Side-chain swaps in a nanobody against a Deinococcus acyltransferase

The starting design is a 118-residue nanobody that sits across a patch of loops and short strands on its target, an acyltransferase from Deinococcus. All structures and binding outcomes here are computed predictions, and none comes from an assay.

Target: MSRVKFLAAQRLIAQLPATRMFEQKRQLLRWAGVQVGGGTRIHSGAHFDTAHVVLGEDIWIGGGVFIGGNPGAPVVIEDNVDIAPRVMIITGSHEVGGATRRAGPGFSKGVTIGRGSWLGAGSLVMPGVTLGPGSIVAAGSVVTKDVPPNSLVAGVPARLVRALEE

Starting nanobody: QVQLVETGGGLVQAGGSLRLSCATSGFTSDYYRMGWYRQAPGKERELVASIYWNGFTEYADSVKGRFTISRDNAKNTISLEMNSLKPDDTAVYYCNIRDLTKLGKQNWGQGTQVTVSS

Backbone model:
């Protein structure tokens, strides 16, 4: 898998209709080394930073979404997940350094979005988070810690609002 | 090569309990989901319970409050404690492990029979 194929695939997907030709988008991603399950629908405005992403079946990925990923620190999105517009999922960060440069040594931690979860528009998922299955992230929230299954979280930083019916 | 071996099946009367175990070997991913599935005669295989690598769990509605999935990393074993068993729980129970970093990559055990009599 080469970076050139991956960049070409994203450029080609961006030329396709925003909410149509989903099979062609899936095939372009697979050609670029991204694992994509059947039925997954991807808005042409979604951005994948690397090919270290695993997408299950019947996912929706909205426009303006950013999905990171690194070797050894992938983004895994399980089946039936809905990702609203402008959600950001990142896997890279820095340790806190000294006063002369606060962005210290870099690190990467994967992100897992559990089956059936819903990420509200404009939310952010930080490196290393596991979002439990069946959970909701309210629009505009910043998720900094694991979210238990069947939970609604909201805020900056996100906190549990209530348990959801299983 | 990943191997899964189920034990603990058997015959039990309604209201009784069983504990299933599944020994795993050869699995190397840090991002996984393990689970128990069951298949009754004439029915499709269905999820009973699953557990993520970080300890998060899921349960089918029909077993909530009665079954508990757990994991023992020191022994490479997952277990299903089944309490308040009903005749409808009669099935072959299969252990499963799924590598979340590899789409479609999963392994199954051979299954163990659980029979619940009235």
């Amino acid at each position: 898998m080469s970076r050139v194929k991956f960049l070409a695939a994203q450029r080609l997907i961006a030329q396709l209709p925003a909410t149509r030709m989903f099979e062609q988008k899936r095939q372009l991603l697979r050609w670029a080394g991204v694992q994509v399950g059947g039925g997954t629908r991807i808005h042409s405005g979604a951005h994948f930073d690397t090919a270290h992403v695993v997408l299950g079946e019947d996912i929706w990925i909205g426009g303006g979404v950013f999905i990171g990923g690194n070797p050894g620190a992938p983004v895994v999105i399980e089946d039936n997940v809905d990702i609203a517009p402008r959600v950001m999922i990142i896997t890279g960060s820095h340790e806190v350094g000294g006063a002369t440069r606060r962005a210290g040594p870099g690190f990467s931690k994967g992100v897992t979005i559990g089956r059936g979860s819903w990420l509200g528009a404009g939310s952010l998922v930080m490196p290393g988070v596991t979002l439990g299955p069946g959970s909701i992230v309210a629009a505009g929230s910043v998720v900094t810690k694991d979210v238990p299954p069947n939970s609604l979280v909201a805020g900056v930083p996100a906190r549990l609002v209530r348990a959801l019916e299983e | 090569q990943v191997q899964l071996v189920e034990t603990g099946g058997g015959l039990v009367q309604a209201g009784g309990s069983l504990r299933l175990s599944c020994a795993t070997s050869g699995f190397t991913s840090d991002y996984y989901r393990m689970g128990w599935y069951r298949q009754a005669p004439g029915k499709e295989r269905e999820l009973v319970a699953s557990i993520y690598w970080n300890g998060f769990t899921e349960y089918a509605d029909s077993v909530k409050g009665r079954f508990t999935i757990s994991r023992d990393n020191a022994k490479n074993t997952i277990s299903l404690e089944m309490n308040s068993l009903k005749p409808d729980d009669t099935a072959v129970y299969y252990c499963n492990i799924r590598d979340l970093t590899k789409l479609g990559k999963q392994n199954w055990g051979q299954g163990t029979q659980v029979t619940v009599s009235s």

Numbering runs sequentially along each chain, without an antibody scheme. The nanobody's Arg33 (CDR1) and Tyr52 (CDR2) converge on target Glu78, making a salt bridge and a hydrogen bond. Its Glu58 pairs with target Arg115, and its Phe56 covers the target surface from Thr130 to Pro149. In CDR3, the nanobody's Thr101 and Leu103 make backbone hydrogen bonds to target Gln35. Each mutant is made from, and compared with, the best design so far, which I call the template.

The first mutant combines Leu100Ile and Leu103Tyr in CDR3, and it ranks lower. The nanobody docks differently. Ile100 settles against target Val76, but Tyr103 abandons the leucine's site at target Gln35, Val36 and Val54 for Glu78, Pro133 and Pro149. The new arrangement apparently does not repay the loss.

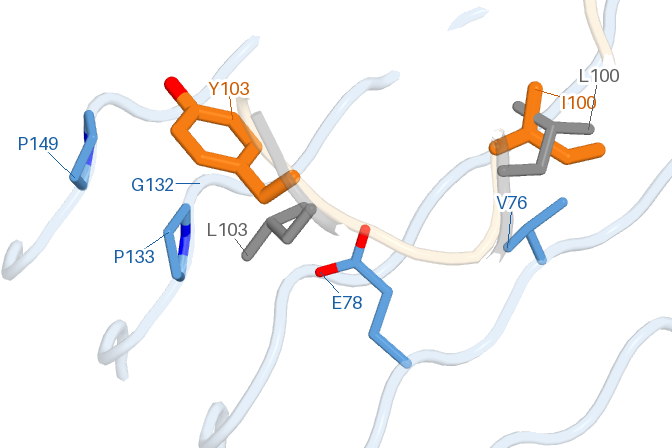
Leu100Ile and Leu103Tyr near target Val76, Glu78 and Pro133, with the old binder overlaid on the new pose, old side chains gray, new ones orange and target residues blue. Here and below, any dashes link polar atoms that lie close in one sampled model; the text goes by what most predictions agree on, which may be fewer bonds.

Tyr52Glu, in CDR2, ranks far lower, and no reliable pose emerges. The tyrosine hydrogen-bonds to target Glu78 and leans on Pro133. Glutamate removes the ring and would face another carboxylate, probably an unfavorable pairing.

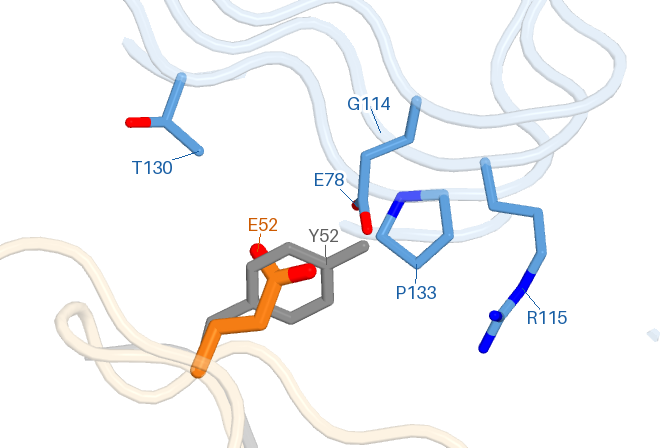
Tyr52Glu overlaid on the template's pose, near target Glu78 and Pro133.

With Thr101Glu in CDR3, the mutant ranks far lower and cannot be placed with confidence. The threonine's hydrogen bond to target Gln35 involves backbone, so the contacts offer little explanation. A charge may be unwelcome near target Val54 and Pro74.

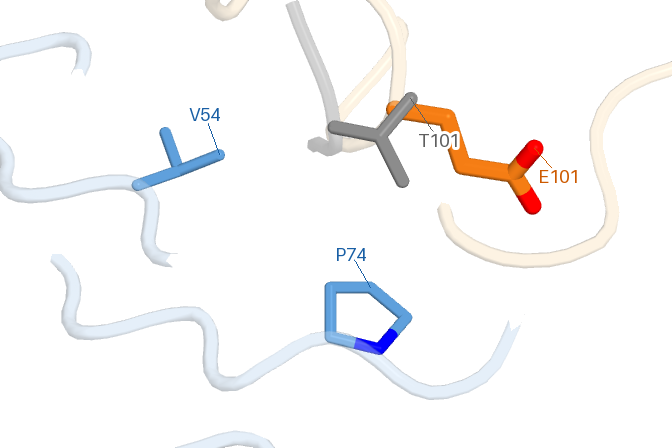
Thr101Glu overlaid on the template's pose, near target Val54 and Pro74.

Pairing Tyr31Gln in CDR1 with Ser50Gly in CDR2 leaves the ranking about level, so the template stays. Gln31 trades the ring's contact with target Pro74 for a hydrogen bond to Thr112, while neither residue at 50 steadily touches the target. The nanobody's Thr101 picks up Pro74 and its Glu58 lets go of Pro133, so gains and losses may cancel.

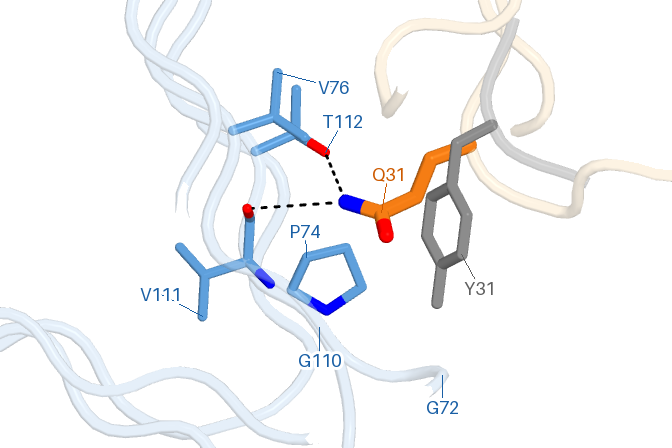
Tyr31Gln beside target Pro74, Val76 and Thr112.

Leu103Asp ranks far lower, with no convincing complex. The CDR3 leucine lies against target Val36 and Val54, and a short, charged side chain would likely shed water there for little in return.

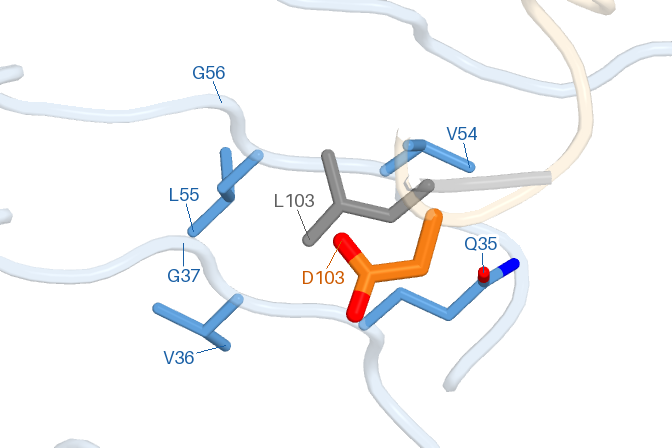
Leu103Asp overlaid on the template's pose, near target Gln35, Val36 and Val54.

The CDR2 pair Tyr52Arg and Thr57Pro ranks lower. Arg52 forms a salt bridge with target Glu78 and still meets Pro133, while Pro57, like the threonine, only grazes target Pro149. Charge complementarity is not enough in this mutant, though the cost could come from either the missing ring or proline's constraint on the backbone.

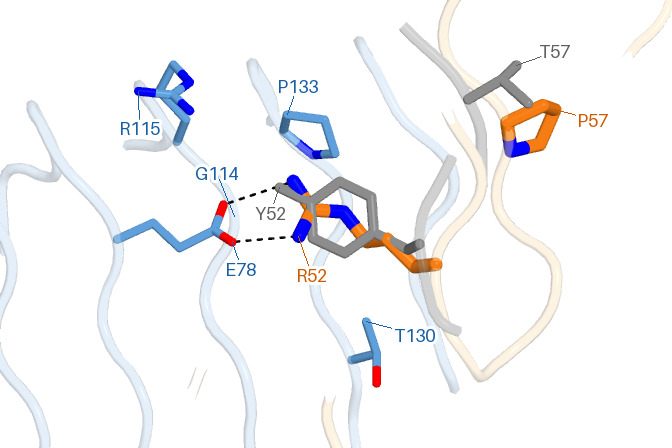
Tyr52Arg and Thr57Pro, with target Glu78, Arg115 and Pro133.

On its own, Leu103Tyr ranks far lower and yields no dependable pose. Leucine's snug contact with the target valines seems hard to reproduce with a larger, rigid ring, which makes this swap a plausible culprit in the first mutant too.

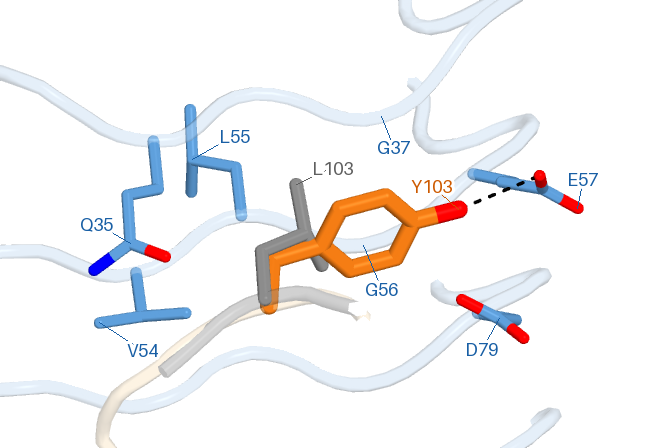
Leu103Tyr near target Gln35, Val54 and Gly56.

Tyr31Leu in CDR1 together with Trp53Phe in CDR2 ranks higher and becomes the template. Leu31 preserves the nonpolar contact with target Pro74, and Phe53 rests against target Thr112, which the tryptophan only brushed. The smaller side chains may seat more easily, but I cannot divide the credit between them.

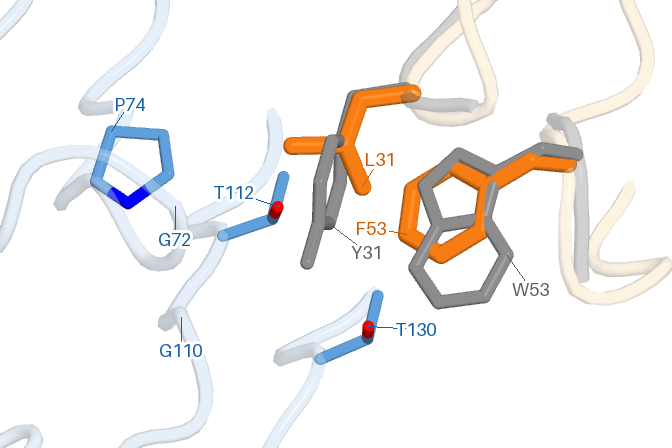
Tyr31Leu and Trp53Phe beside target Pro74, Thr112 and Thr130.

The Tyr52Asn mutant ranks far lower, and its placement is uncertain. Asparagine can donate a hydrogen bond but is probably too short to span target Glu78 and Pro133. Among the replacements here, only the long arginine has kept a pose, so reach seems to matter.

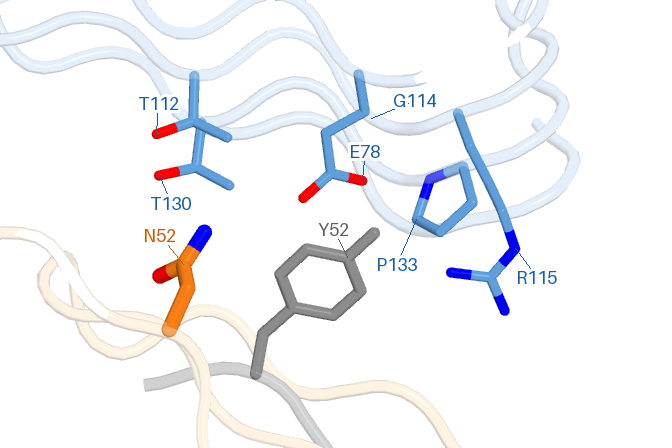
Tyr52Asn near target Glu78, Thr130 and Pro133.

Phe56Leu, in CDR2, ranks about the same and is not kept. Of the broad target patch under the phenylalanine, leucine retains only Thr130. The nanobody's Asn54 gains a hydrogen bond to that threonine and its Asp61 approaches target Glu166, while its Tyr52, Phe53 and Lys64 each lose some packing. The ring looks dispensable, perhaps because the new bond compensates.

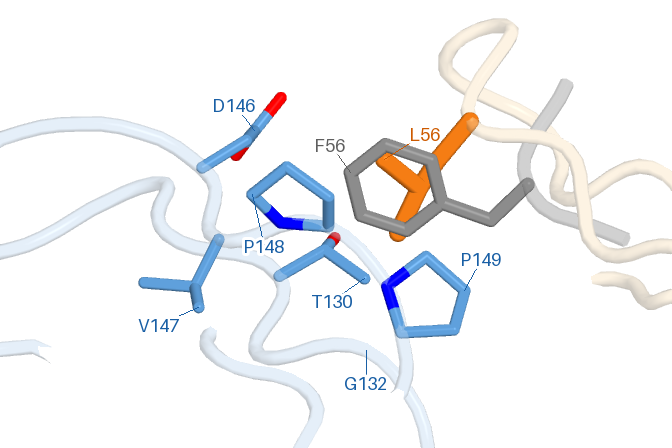
Phe56Leu near target Thr130, Asp146 and Pro149.

Phe56Met ranks higher, and this mutant takes over as the template. Methionine touches target Thr130, Asp146 and Pro149, and the surroundings shift much as they did with leucine, including the new bond from the nanobody's Asn54. A longer, flexible side chain may allow that bond while keeping more of the original patch covered.

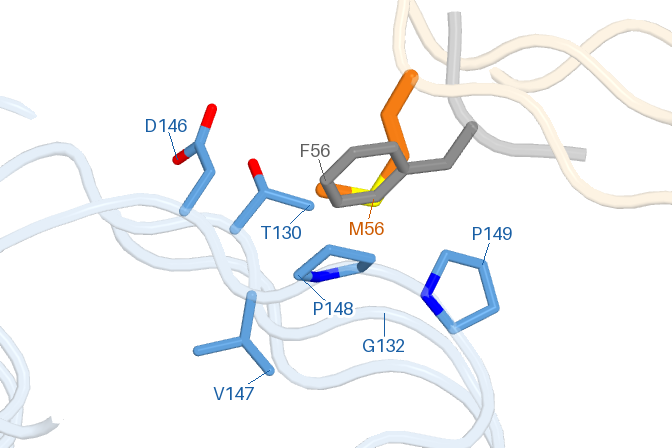
Phe56Met near target Thr130, Asp146 and Pro149.

The ranking hardly moves with Arg33Lys in CDR1, and arginine is retained. Lysine keeps both the salt bridge to target Glu78 and the like-charge proximity to target Arg115, suggesting that positive charge matters more than the group carrying it.

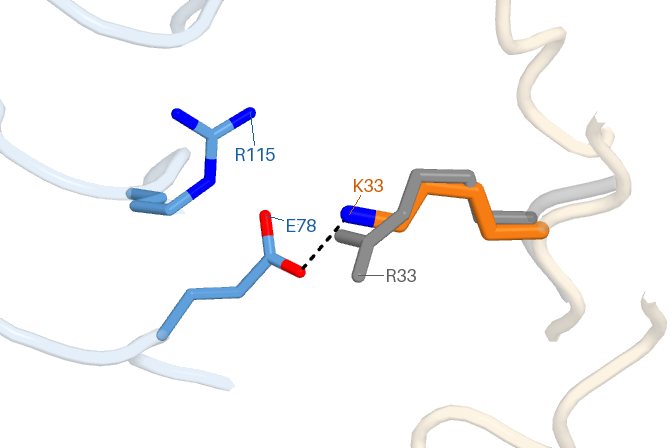
Arg33Lys with target Glu78 and Arg115.

Phe53Trp and Glu58Asp, both in CDR2, together rank lower. Trp53 meets target Thr112, which the phenylalanine now only skims, but Asp58 loses the salt bridge to target Arg115 and the contact with Pro133, keeping only Pro149. The nanobody's Leu31 and Leu100 also come off target Pro74 and Val76. The shorter acid is a natural suspect, although neither swap is isolated.

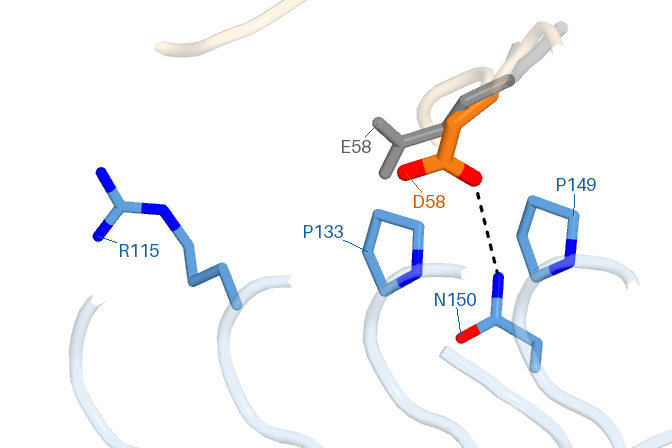
Glu58Asp near target Arg115, Pro133 and Pro149.

Phe53Leu also ranks lower. The ring's light touch on target Thr112 and Thr130 gives way to no lasting contact, although the nanobody's Tyr52 gains Thr130 and its Lys64 pairs with target Glu166. The contacts do not readily explain the drop, but the ring may help shape CDR2.

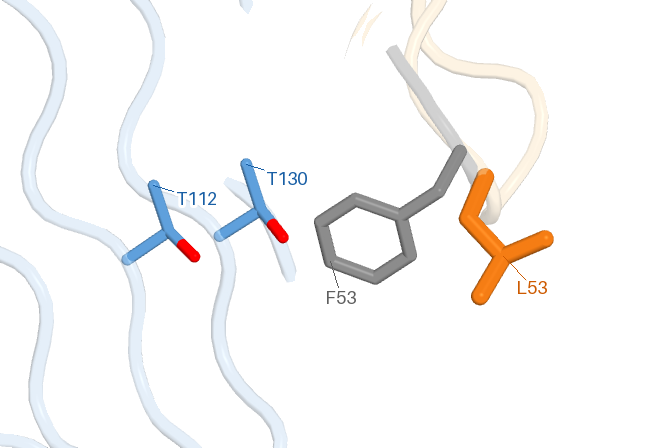
Phe53Leu near target Thr112 and Thr130.

Combining Thr57Phe in CDR2 with Leu103Trp in CDR3 gives a mutant that ranks far lower. Phe57 remains at the fringe of target Pro149. Trp103 keeps the backbone bond to target Gln35 but moves its side chain from Gln35 and Val36 to target Gly37, Gly56 and Glu57. This fits a site that dislikes large rings, though Phe57 may share the blame.

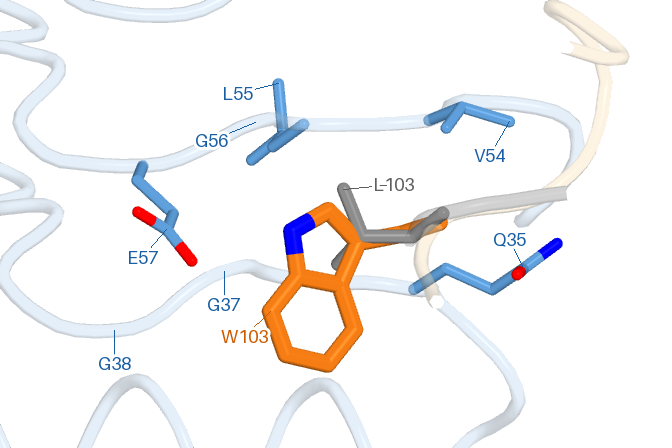
Leu103Trp among target Gln35, Gly37, Gly56 and Glu57.

Met56Tyr with Thr57Met, neighbors in CDR2, ranks far lower and leaves the docking unresolved. The template's Met56 fits against target Thr130, Asp146 and Pro149, while its Thr57 is peripheral. Since phenylalanine was tolerated at 56, a ring alone is a poor explanation, and the added hydroxyl or the second swap may be responsible.

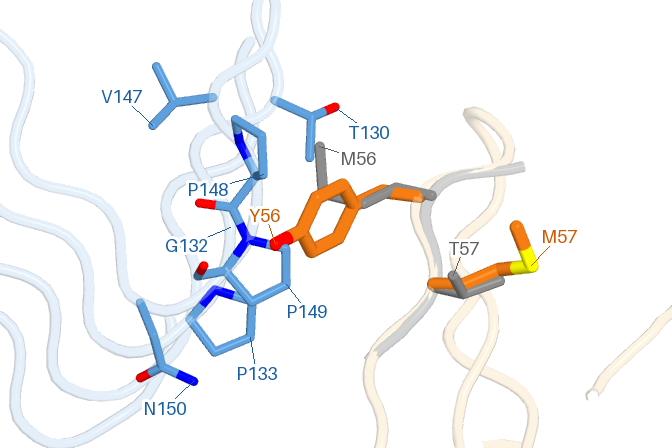
Met56Tyr and Thr57Met overlaid on the template's pose, near target Thr130, Pro133 and Pro149.

Asn54Tyr in CDR2 plus Leu100Lys in CDR3 ranks far lower, again without a trustworthy pose. One swap removes the amide that hydrogen-bonds to target Thr130 and Asp146, and the other puts a charge where leucine meets target Val76. Either could be damaging.

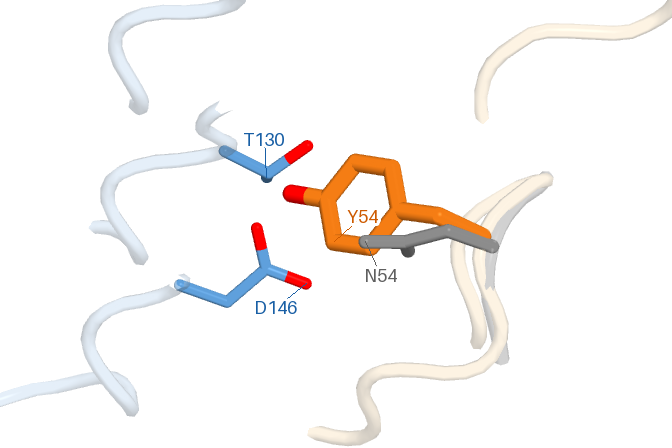
Asn54Tyr overlaid on the template's pose, near target Thr130 and Asp146.

Asn54His ranks lower. Histidine loses both hydrogen bonds and makes only glancing contact with target Thr130. The compact amide probably fits between Thr130 and Asp146 in a way that a ring does not.

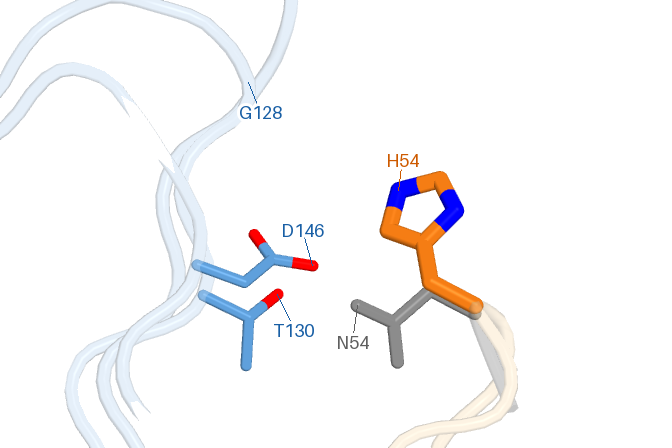
Asn54His near target Thr130 and Asp146.

The best design overall carries Tyr31Leu, Trp53Phe and Phe56Met. It ranks far higher than the start, and its interface is predicted with confidence.

Final nanobody: QVQLVETGGGLVQAGGSLRLSCATSGFTSDLYRMGWYRQAPGKERELVASIYFNGMTEYADSVKGRFTISRDNAKNTISLEMNSLKPDDTAVYYCNIRDLTKLGKQNWGQGTQVTVSS

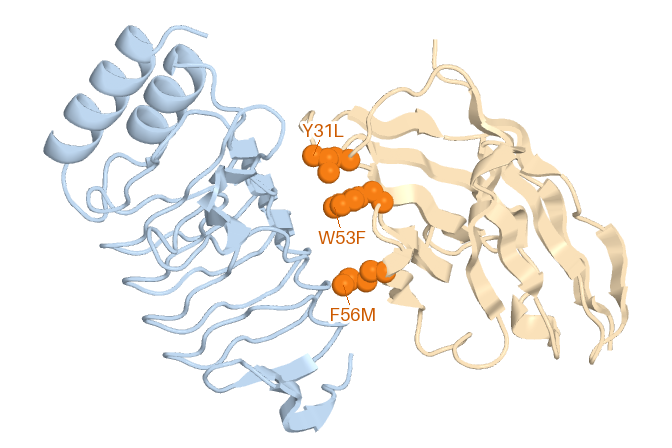
The final complex, with the target pale blue, the nanobody pale orange and the side chains that differ from the start as orange spheres.

For this target, the predictions favor a polar core with well-fitted nonpolar side chains around it. Target Glu78 is best served by arginine or lysine at nanobody position 33 and tyrosine at 52. Target Arg115 pairs with a full-length glutamate at 58, and target Thr130 and Asp146 with asparagine at 54. Around these, the preferred nanobody residues are methionine at 56, phenylalanine at 53, and leucines at 31, 100 and 103, the leucines meeting target Pro74, Val76 and Val36 respectively. CDR3 also keeps its backbone bonds to target Gln35.

The predictions argue against acids at nanobody positions 52, 101 and 103, a short side chain at 52, and rings at 54 or 103. Every mutant altered at 57 also ranks lower, though always with a second swap present.